Mutating an antibody Fv against ribosomal protein uL24

Target, large ribosomal subunit protein uL24 from a Thermoplasmata archaeon: MATNPKNKVSSNPSKQRKAYFQGPLHAKKRTMRAHVADDLMEKFDIWSVRVHKGDTVKIMRGGYAGHTAKVTHVDIKRRVIFIEKVTSVKSDGKETARPIHPSNVLVTKLDLTDPLRKKQLEGKAK

Starting Fv: VH: QVQLVQSGAEVKKPGASVKVSCETSGYTFIRQVISWVRQAPGHGLEWMGWIIFYNGETNYAQKLQGRVTMTTDTSTSTAYMELRSLRSDDTAVYYCARVIYENLIILYWGQGTLVTVSS VL: DIQMTQSPSSVSASVGDRVTITCRASQGIDNEVAWFQHKPGKAPKLLIYANYILRSGVPSRFSGSGSGTDFTLTISSLQPEDFATYYCQQSYDTPVTFGQGTRLEIK

Folding the sequences together gives this model.
């Protein structure tokens, strides 16, 4: 296993702290995040969330654009989510759950049944 | 609901300073950010900088560094932007804006304050 | 800094027309573009964020499209209340930057 400690340390910590908003506002570790509707942005002071099972999402692009339903499953390894009644037709005519990438959905309602998620989100909304 | 109400129009001579106020209302967040944006006549919107309302931390556009100071008064829920050493090309409408902390997208704008710099 | 270049600078159109306004970023910004409407004497109003998400209360005749560096605001059937100046904004990287605006005029 390769370790990658910091290869360079700035001698001016004050300048490092004041540069919090410099650089990309999006990092790759946001791959399972989806944008939130504006009422959620206002309520929680957030731009995006990591999608959880039970969240209500609206598909924004593709053949199911406009469809709004709950997330039934999150597959972190494939980086996709599955949404109620969203299916693909296989070559044999059978329907299977169609994976949707979080970048193609808008979260319209959050599932707050997980108390850790609820605490984290509500703490930001004061 | 969130409102941002700015101070009235000002006329200044070159070399003077101007301080525009922005009174905020509605609900607030610990990391509430106020951005300042201006628009010169015939030009687009130009970001000037931001301030975190409750701790006073600022970030200024590089071209304005040294001439701009942003402050807040938490007891009156008011943000201020002061621009010093005014030049004729500082003539603009100045806006305060409430942004999402995470990415600085603007959700609410003030009504704008016209600052005219003329000799 | 990321430059946002809007075109056209102005457009004349009639009620009912389809209007498009283009915004080009100097580098890739994913879908991190917002569109604002600004009428004289009023505060600017956020119409679209994240390229394609309509803010609540914004009519469906407004839509955003594009990707990478080229983005478009479309008004599918122009209404009298849509005559205004429109701005794009990128929020991908600091400093946050705006297009120079497009003035949409009647006729």
């Amino acid at each position: 296993m390769a370790t990658n400690p910091k290869n360079k340390v700035s001698s001016n910590p004050s300048k490092q702290r004041k540069a919090y908003f410099q650089g990309p506002l999006h990092a790759k570790k946001r791959t399972m995040r989806a944008h939130v509707a504006d009422d959620l942005m206002e309520k929680f002071d957030i731009w995006s969330v990591r999608v959880h099972k039970g969240d209500t999402v609206k598909i924004m692009r593709g053949g199911y654009a406009g469809h709004t339903a709950k997330v039934t499953h999150v597959d972190i390894k494939r980086r996709v989510i599955f949404i109620e009644k969203v299916t693909s037709v296989k070559s044999d005519g059978k329907e299977t759950a169609r994976p949707i990438h979080p970048s193609n959905v808008l979260v319209t309602k959050l599932d707050l049944t997980d108390p850790l998620r609820k605490k984290q989100l509500e703490g930001k909304a004061k | 609901q969130v409102q941002l109400v700015q101070s009235g129009a000002e006329v200044k001579k070159p070399g003077a300073s101007v301080k525009v106020s922005c009174e905020t209302s509605g609900y607030t967040f610990i990391r509430q950010v106020i951005s300042w944006v201006r628009q010169a006549p015939g030009h687009g919107l130009e970001w000037m900088g931001w301030i975190i309302f409750y701790n006073g931390e600022t970030n200024y556009a590089q071209k304005l560094q040294g001439r701009v100071t942003m402050t807040t008064d938490t007891s009156t829920s008011t943000a201020y932007m002061e621009l010093r050493s005014l030049r004729s090309d500082d003539t603009a409408v100045y806006y305060c804006a409430r942004v999402i902390y995470e990415n600085l997208i603007i959700l609410y704008w003030g009504q704008g304050t016209l600052v005219t710099v003329s000799s | 800094d990321i430059q946002m270049t809007q075109s056209p600078s102005s457009v004349s159109a009639s009620v009912g027309d389809r209007v498009t306004i283009t915004c080009r970023a100097s580098q890739g910004i994913d879908n991190e573009v917002a569109w604002f409407q600004h009428k004289p004497g009023k505060a600017p109003k956020l119409l679209i964020y994240a390229n394609y998400i309509l803010r609540s209360g914004v009519p469906s005749r407004f839509s955003g499209s594009g990707s990478g560096t080229d983005f478009t605001l479309t008004i599918s059937s122009l209404q009298p209340e849509d005559f205004a100046t429109y701005y794009c904004q990128q929020s991908y990287d600091t400093p946050v930057t705006f297009g120079q605006g497009t003035r949409l005029e009647i006729k």

The site centred on the target's helical stretch from Asp38 to Phe44, the following loop with Asp45 and Trp47, and strand residues His35 and Leu106. Antibody residues carry VH or VL and are numbered sequentially along each chain; residues without a prefix are the target's. Every structure and binding outcome here was computed, and none came from an experiment. Each mutant was compared with the parent, the best design up to that point.

1. VH p.Arg31Gln / VL p.Ala50Leu. In CDR-H1, VH Arg31 only grazed Lys124, while VL Ala50 in CDR-L2 sat against His35 and Trp47. The mutant came out far behind in the prediction, with no reliable binding mode. Leucine may have been too large for that space, though the mutations were not separated.

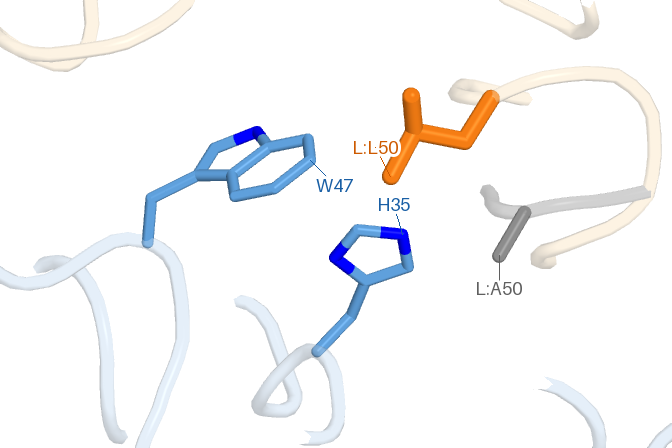
VL p.Ala50Leu beside His35 and Trp47, with the old side chain gray, the new one orange and target residues blue. Dashes in these pictures mark polar contacts in a single prediction; the discussion ignores those that don't recur across predictions.

2. VH p.Tyr27Lys / VH p.Phe29Trp. VH Tyr27 lay against Glu42 and hydrogen-bonded to its backbone; VH Phe29 touched Lys43, Phe44, Asp45 and Ala125. The modelled interaction was essentially unchanged, so the parent stayed. In a shifted pose, the lysine met Lys43 and the tryptophan took over the Glu42 backbone bond, perhaps compensating for the missing tyrosine.

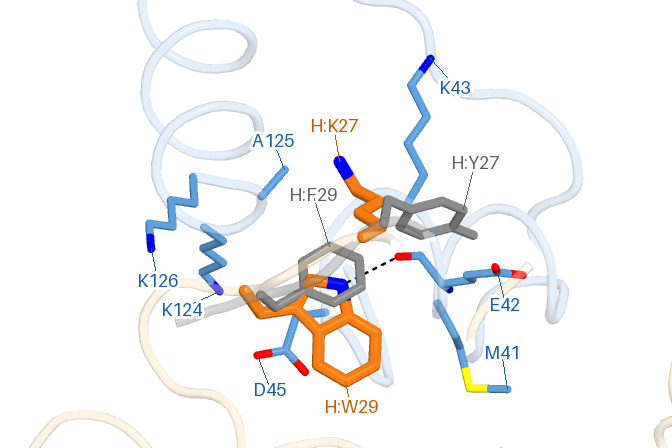
VH p.Tyr27Lys / VH p.Phe29Trp near Glu42, Lys43 and Asp45.

3. VH p.Phe29Asp / VL p.Tyr52Trp. VH Phe29 covered Lys43 through Asp45, and VL Tyr52 contacted Met60, Arg61 and the Ser103 backbone. The modelled interaction got much weaker, and the Fv could not be placed with confidence. A carboxylate beside Asp45 could have been repelled, but the bulkier tryptophan was also a suspect.

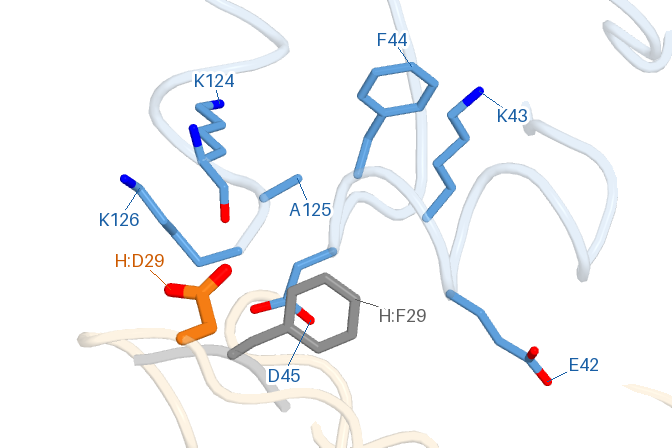
VH p.Phe29Asp near Lys43, Phe44 and Asp45.

4. VH p.Phe29Lys / VH p.Ile100Glu / VH p.Tyr101Ala / VL p.Tyr49Phe. Besides VH Phe29, this replaced VH Ile100, nestled among Met41, Asp45, Ile46 and Trp47, and VH Tyr101, which brushed Asp45. Framework residue VL Tyr49 hydrogen-bonded to the Val36 and Asp38 backbones. The prediction put this mutant far behind, without a dependable pose. Burying glutamate in a largely nonpolar patch and deleting the bonding hydroxyl were both plausible costs.

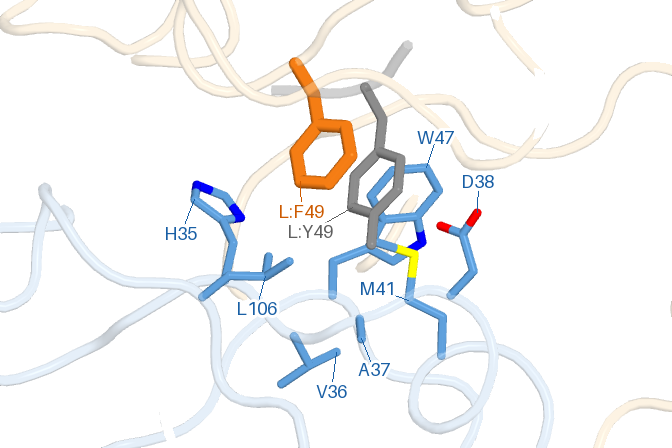
VL p.Tyr49Phe near Val36, Asp38, Met41 and Trp47.

5. VH p.Phe29Leu / VH p.Ile105Leu. VH Phe29 lay along Lys43 to Asp45, and VH Ile105 in CDR-H3 leaned on Trp47. Mutant and parent came out about level in the prediction, and the parent was retained. As the pose moved, VH Leu29 touched just Asp45 and Ala125, while VH Leu105 added Met41. Keeping both positions hydrophobic probably made the swaps tolerable.

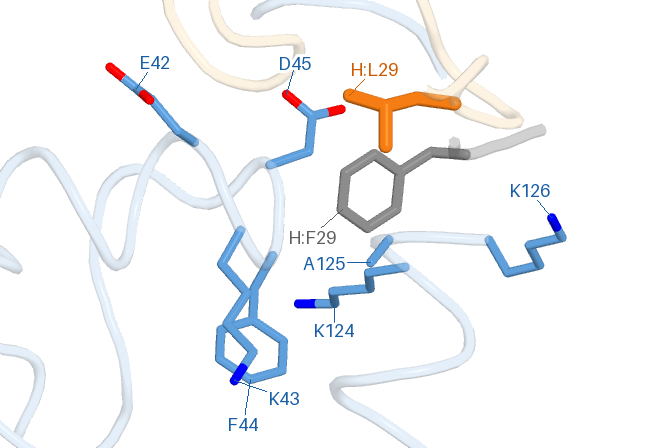
VH p.Phe29Leu near Lys43, Asp45 and Ala125.

6. VH p.Ile105Tyr. The isoleucine's partner was Trp47. Predicted binding hardly moved, and the mutation was not kept. Tyrosine rested on the same indole, suggesting that either an aliphatic or an aromatic surface would serve.

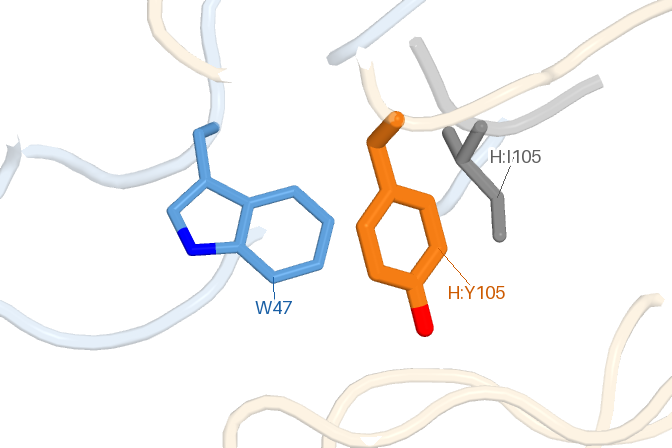
VH p.Ile105Tyr beside Trp47.

7. VH p.Glu102Gly / VH p.Leu104Gly / VL p.Asn31Asp / VL p.Thr94Asn. VH Glu102 had a salt bridge to Arg33 and touched Trp47, whereas VH Leu104 had no lasting partner. VL Asn31 skimmed Arg61, and VL Thr94 contacted Phe21, including a backbone hydrogen bond. This mutant came out ahead in the prediction and became the parent. VL Asp31 formed a salt bridge with Arg61, VL Asn94 stayed against Phe21 without the bond, and VH Ile105 and VH Leu107 reached Met41. The glycines may have let CDR-H3 settle differently, but no mutation could be credited individually.

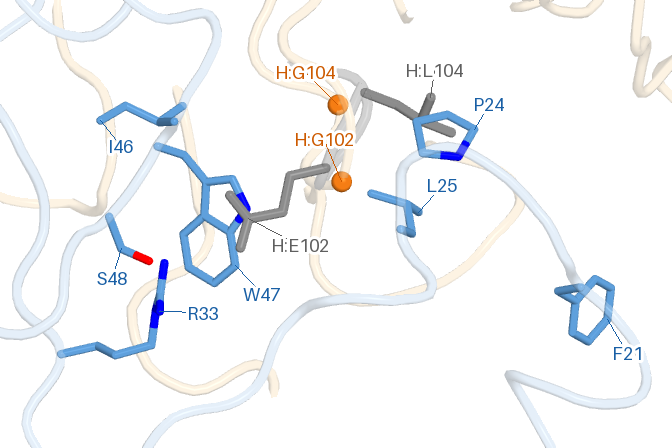
VH p.Glu102Gly / VH p.Leu104Gly near Arg33 and Trp47.

8. VH p.Phe29Tyr / VH p.Asn103Leu / VL p.Ser91Asp / VL p.Asn94Ser. VH Phe29 still covered Lys43 to Asp45, VH Asn103 touched Trp47 and VL Asn94 touched Phe21; VL Ser91 made no regular contact. A much weaker interaction was modelled, with no trustworthy arrangement of the complex. The contacts could not say which mutation was responsible.

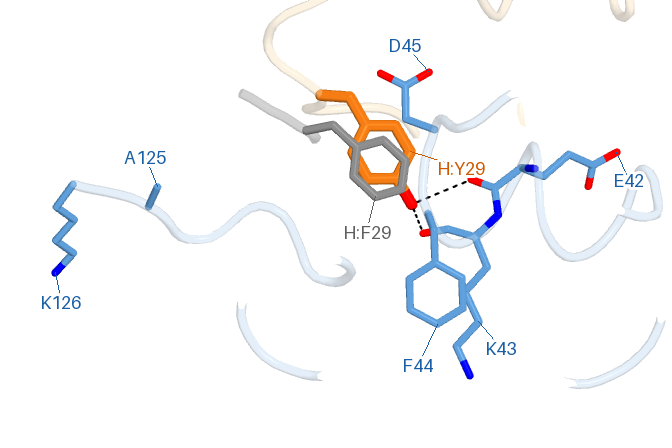
VH p.Phe29Tyr near Lys43, Phe44 and Asp45.

9. VH p.Asn103Gln / VL p.Tyr92Arg. VH Asn103 lay on Trp47, while VL Tyr92 had no stable contact in this parent. In the prediction, the pair fell behind. Glutamine still met Trp47 and arginine found no partner, but VH Ile105 left Met41 and VL Glu32 lost a hydrogen bond to His35. The cost may have come indirectly, through the shifted pose.

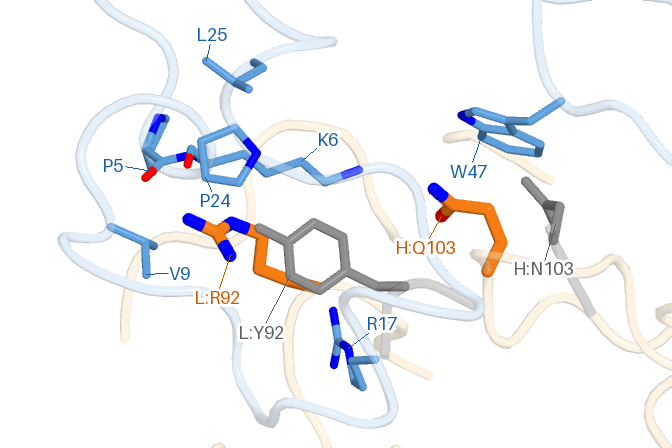
VH p.Asn103Gln / VL p.Tyr92Arg near Pro24, Leu25 and Trp47.

10. VH p.Arg31Asn. The arginine made glancing contact with Asp45, Lys124 and Lys126. The modelled interaction got stronger, making this the new parent. Asparagine itself only brushed Asp45, but VH Thr28 and VH Ile30 gained backbone-to-backbone hydrogen bonds with Lys126 and Lys124, respectively. Removing a positive charge probably let the lysine-rich C-terminus approach CDR-H1. Glutamine had also removed that charge in mutant 1, where the accompanying VL mutation may have masked any benefit.

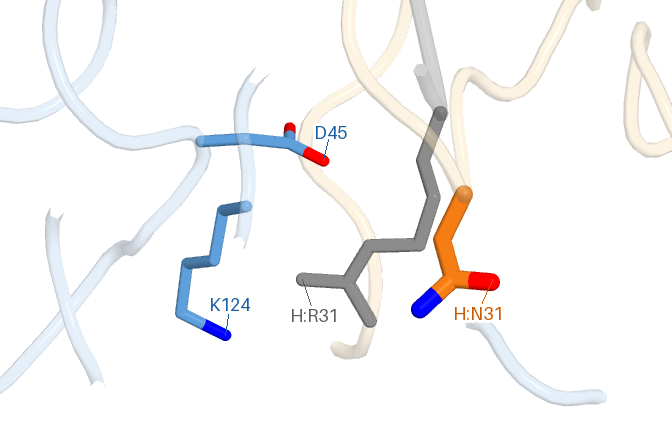
VH p.Arg31Asn near Asp45 and Lys124.

11. VH p.Leu107Asn. This CDR-H3 leucine rested against Met41 and Glu42 on the helix. The mutant landed far behind in the prediction. Asparagine lost Met41 and scarcely reached Glu42; CDR-H3 gave up contacts with Asp45 and gained others with Pro24. With a single change, the position was clearly responsible, most likely because a polar amide could not replace leucine's hydrophobic fit against methionine.

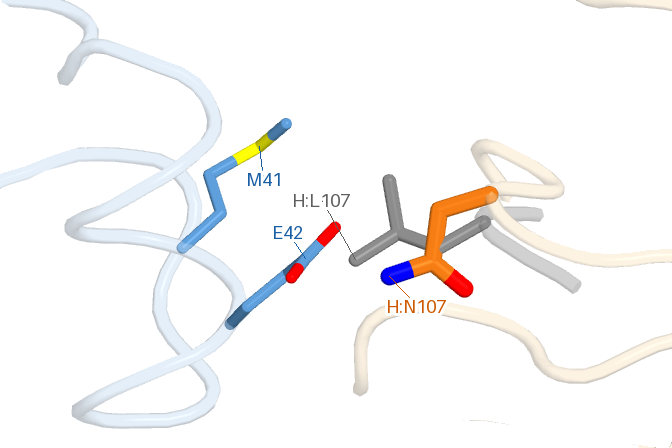
VH p.Leu107Asn beside Met41 and Glu42.

12. VH p.Tyr101Gly / VL p.Ser56Tyr / VL p.Tyr92Thr / VL p.Pro95Asp. VH Tyr101 touched Phe21 and bonded through its backbone to Asp45. VL Ser56 hydrogen-bonded to Asp38 through both backbone and side chain, VL Tyr92 grazed Lys28, and VL Pro95 had no steady partner. The modelled interaction weakened. The backbone bonds survived, but the Phe21 contact and the serine's side-chain bond disappeared, and VH Ile105 left Met41. Any of these losses could have contributed.

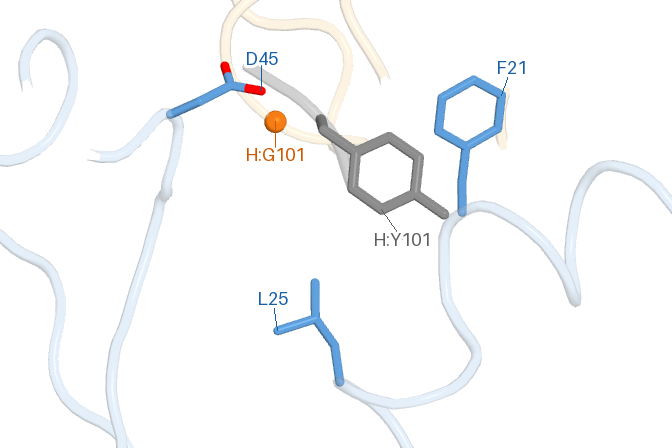
VH p.Tyr101Gly near Phe21, Leu25 and Asp45.

13. VH p.Ile100Leu / VH p.Gly102Glu. VH Ile100 sat among Met41, Asp45, Ile46 and Trp47, and VH Gly102 shared a backbone hydrogen bond with Phe21. Here the prediction left the mutant behind its parent. Leucine kept the same partners, while the restored glutamate bonded to Asn12, Ser14 and Trp47. However, VH Tyr101 lost its Asp45 bond and VH Ile105 lost Met41. Together with mutant 7, this hinted that glycine suited the loop better, though neither comparison isolated it.

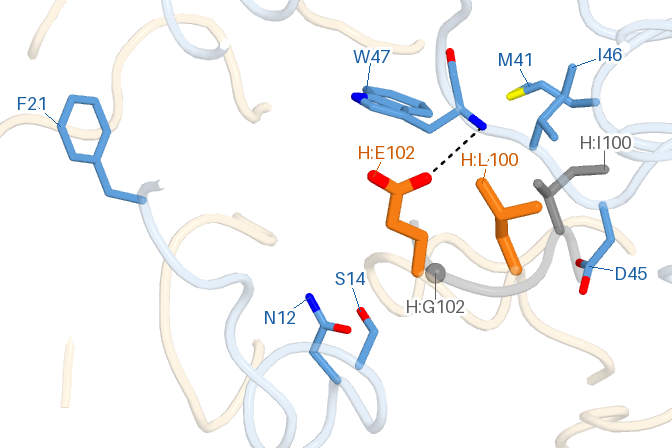
VH p.Ile100Leu / VH p.Gly102Glu near Phe21, Met41, Asp45 and Trp47.

14. VL p.Val33Leu. This CDR-L1 valine had no consistent contact with the target. The prediction was roughly a tie, leaving the parent in place. The pose moved, but leucine found no partner either, as expected for a conservative swap off the contact surface.

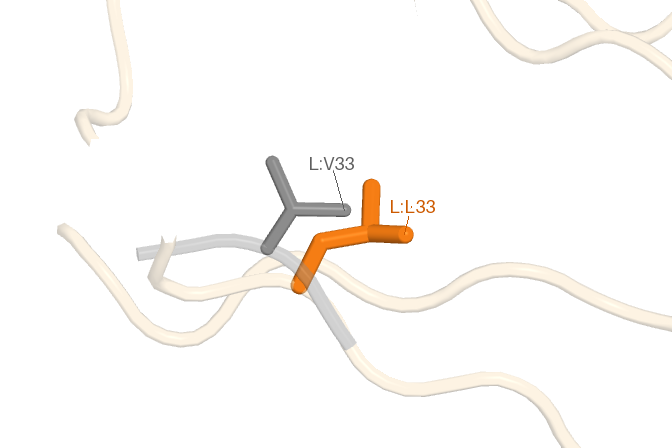
VL p.Val33Leu, with no target residue near enough to draw.

15. VL p.Glu32Tyr / VL p.Pro95Val. VL Glu32 now only skimmed His35 and Trp47, and VL Pro95 remained out of contact. The mutant pulled ahead in the prediction and was kept. Tyrosine lay against Trp47, VH Ile105 regained that residue as VH Ile100 lost it, and VL Asp31 hydrogen-bonded to His35. Aromatic contact with the indole was the likeliest gain, although valine, while not touching the target, may have reshaped CDR-L3.

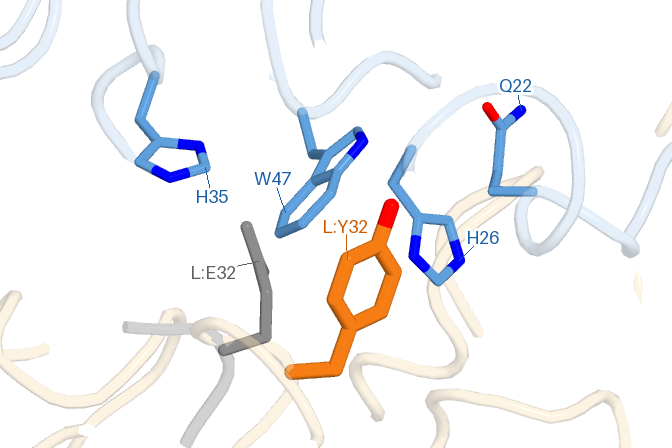
VL p.Glu32Tyr near His35 and Trp47.

Mutant 15 was the best overall, far ahead of the start in predicted binding, with a moderately confident interface. It carried VH p.Arg31Asn / VH p.Glu102Gly / VH p.Leu104Gly / VL p.Asn31Asp / VL p.Glu32Tyr / VL p.Thr94Asn / VL p.Pro95Val.

Final Fv: VH: QVQLVQSGAEVKKPGASVKVSCETSGYTFINQVISWVRQAPGHGLEWMGWIIFYNGETNYAQKLQGRVTMTTDTSTSTAYMELRSLRSDDTAVYYCARVIYGNGIILYWGQGTLVTVSS VL: DIQMTQSPSSVSASVGDRVTITCRASQGIDDYVAWFQHKPGKAPKLLIYANYILRSGVPSRFSGSGSGTDFTLTISSLQPEDFATYYCQQSYDNVVTFGQGTRLEIK

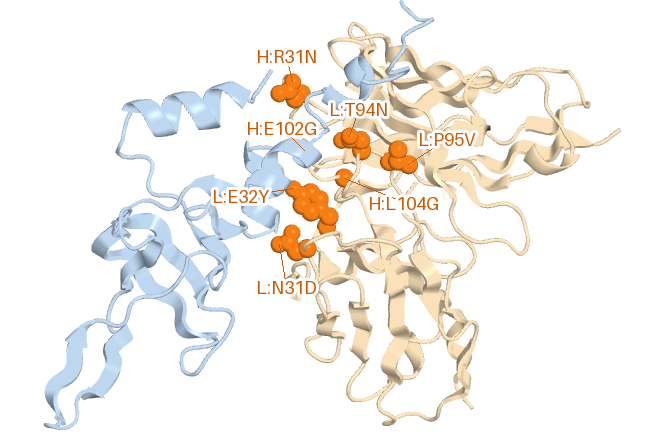
The whole final complex, with the target pale blue, the Fv pale orange and the changed side chains as orange spheres.

For this target, the predictions favored hydrophobic cover over Met41 from VH Ile100, VH Ile105 and especially VH Leu107. Around Trp47 they favored aromatic VL Tyr32 and small VL Ala50, with latitude among hydrophobic residues at VH 105. The acidic helix was met by hydrogen-bond donors and a positive charge: VL Tyr49, VL Ser56 and VL Arg55 at Asp38, and VH Tyr108 and VL Arg55 at Glu42. CDR-H1 did best with hydrophobic VH Phe29 and short, neutral VH Asn31 near the C-terminal lysines, and CDR-H3 with glycines at VH 102 and VH 104. The clearest thing to avoid was a polar amide at VH 107. Charges at VH 29 or VH 100 and extra bulk at VL 50 also looked unfavorable, but were tested only alongside other mutations.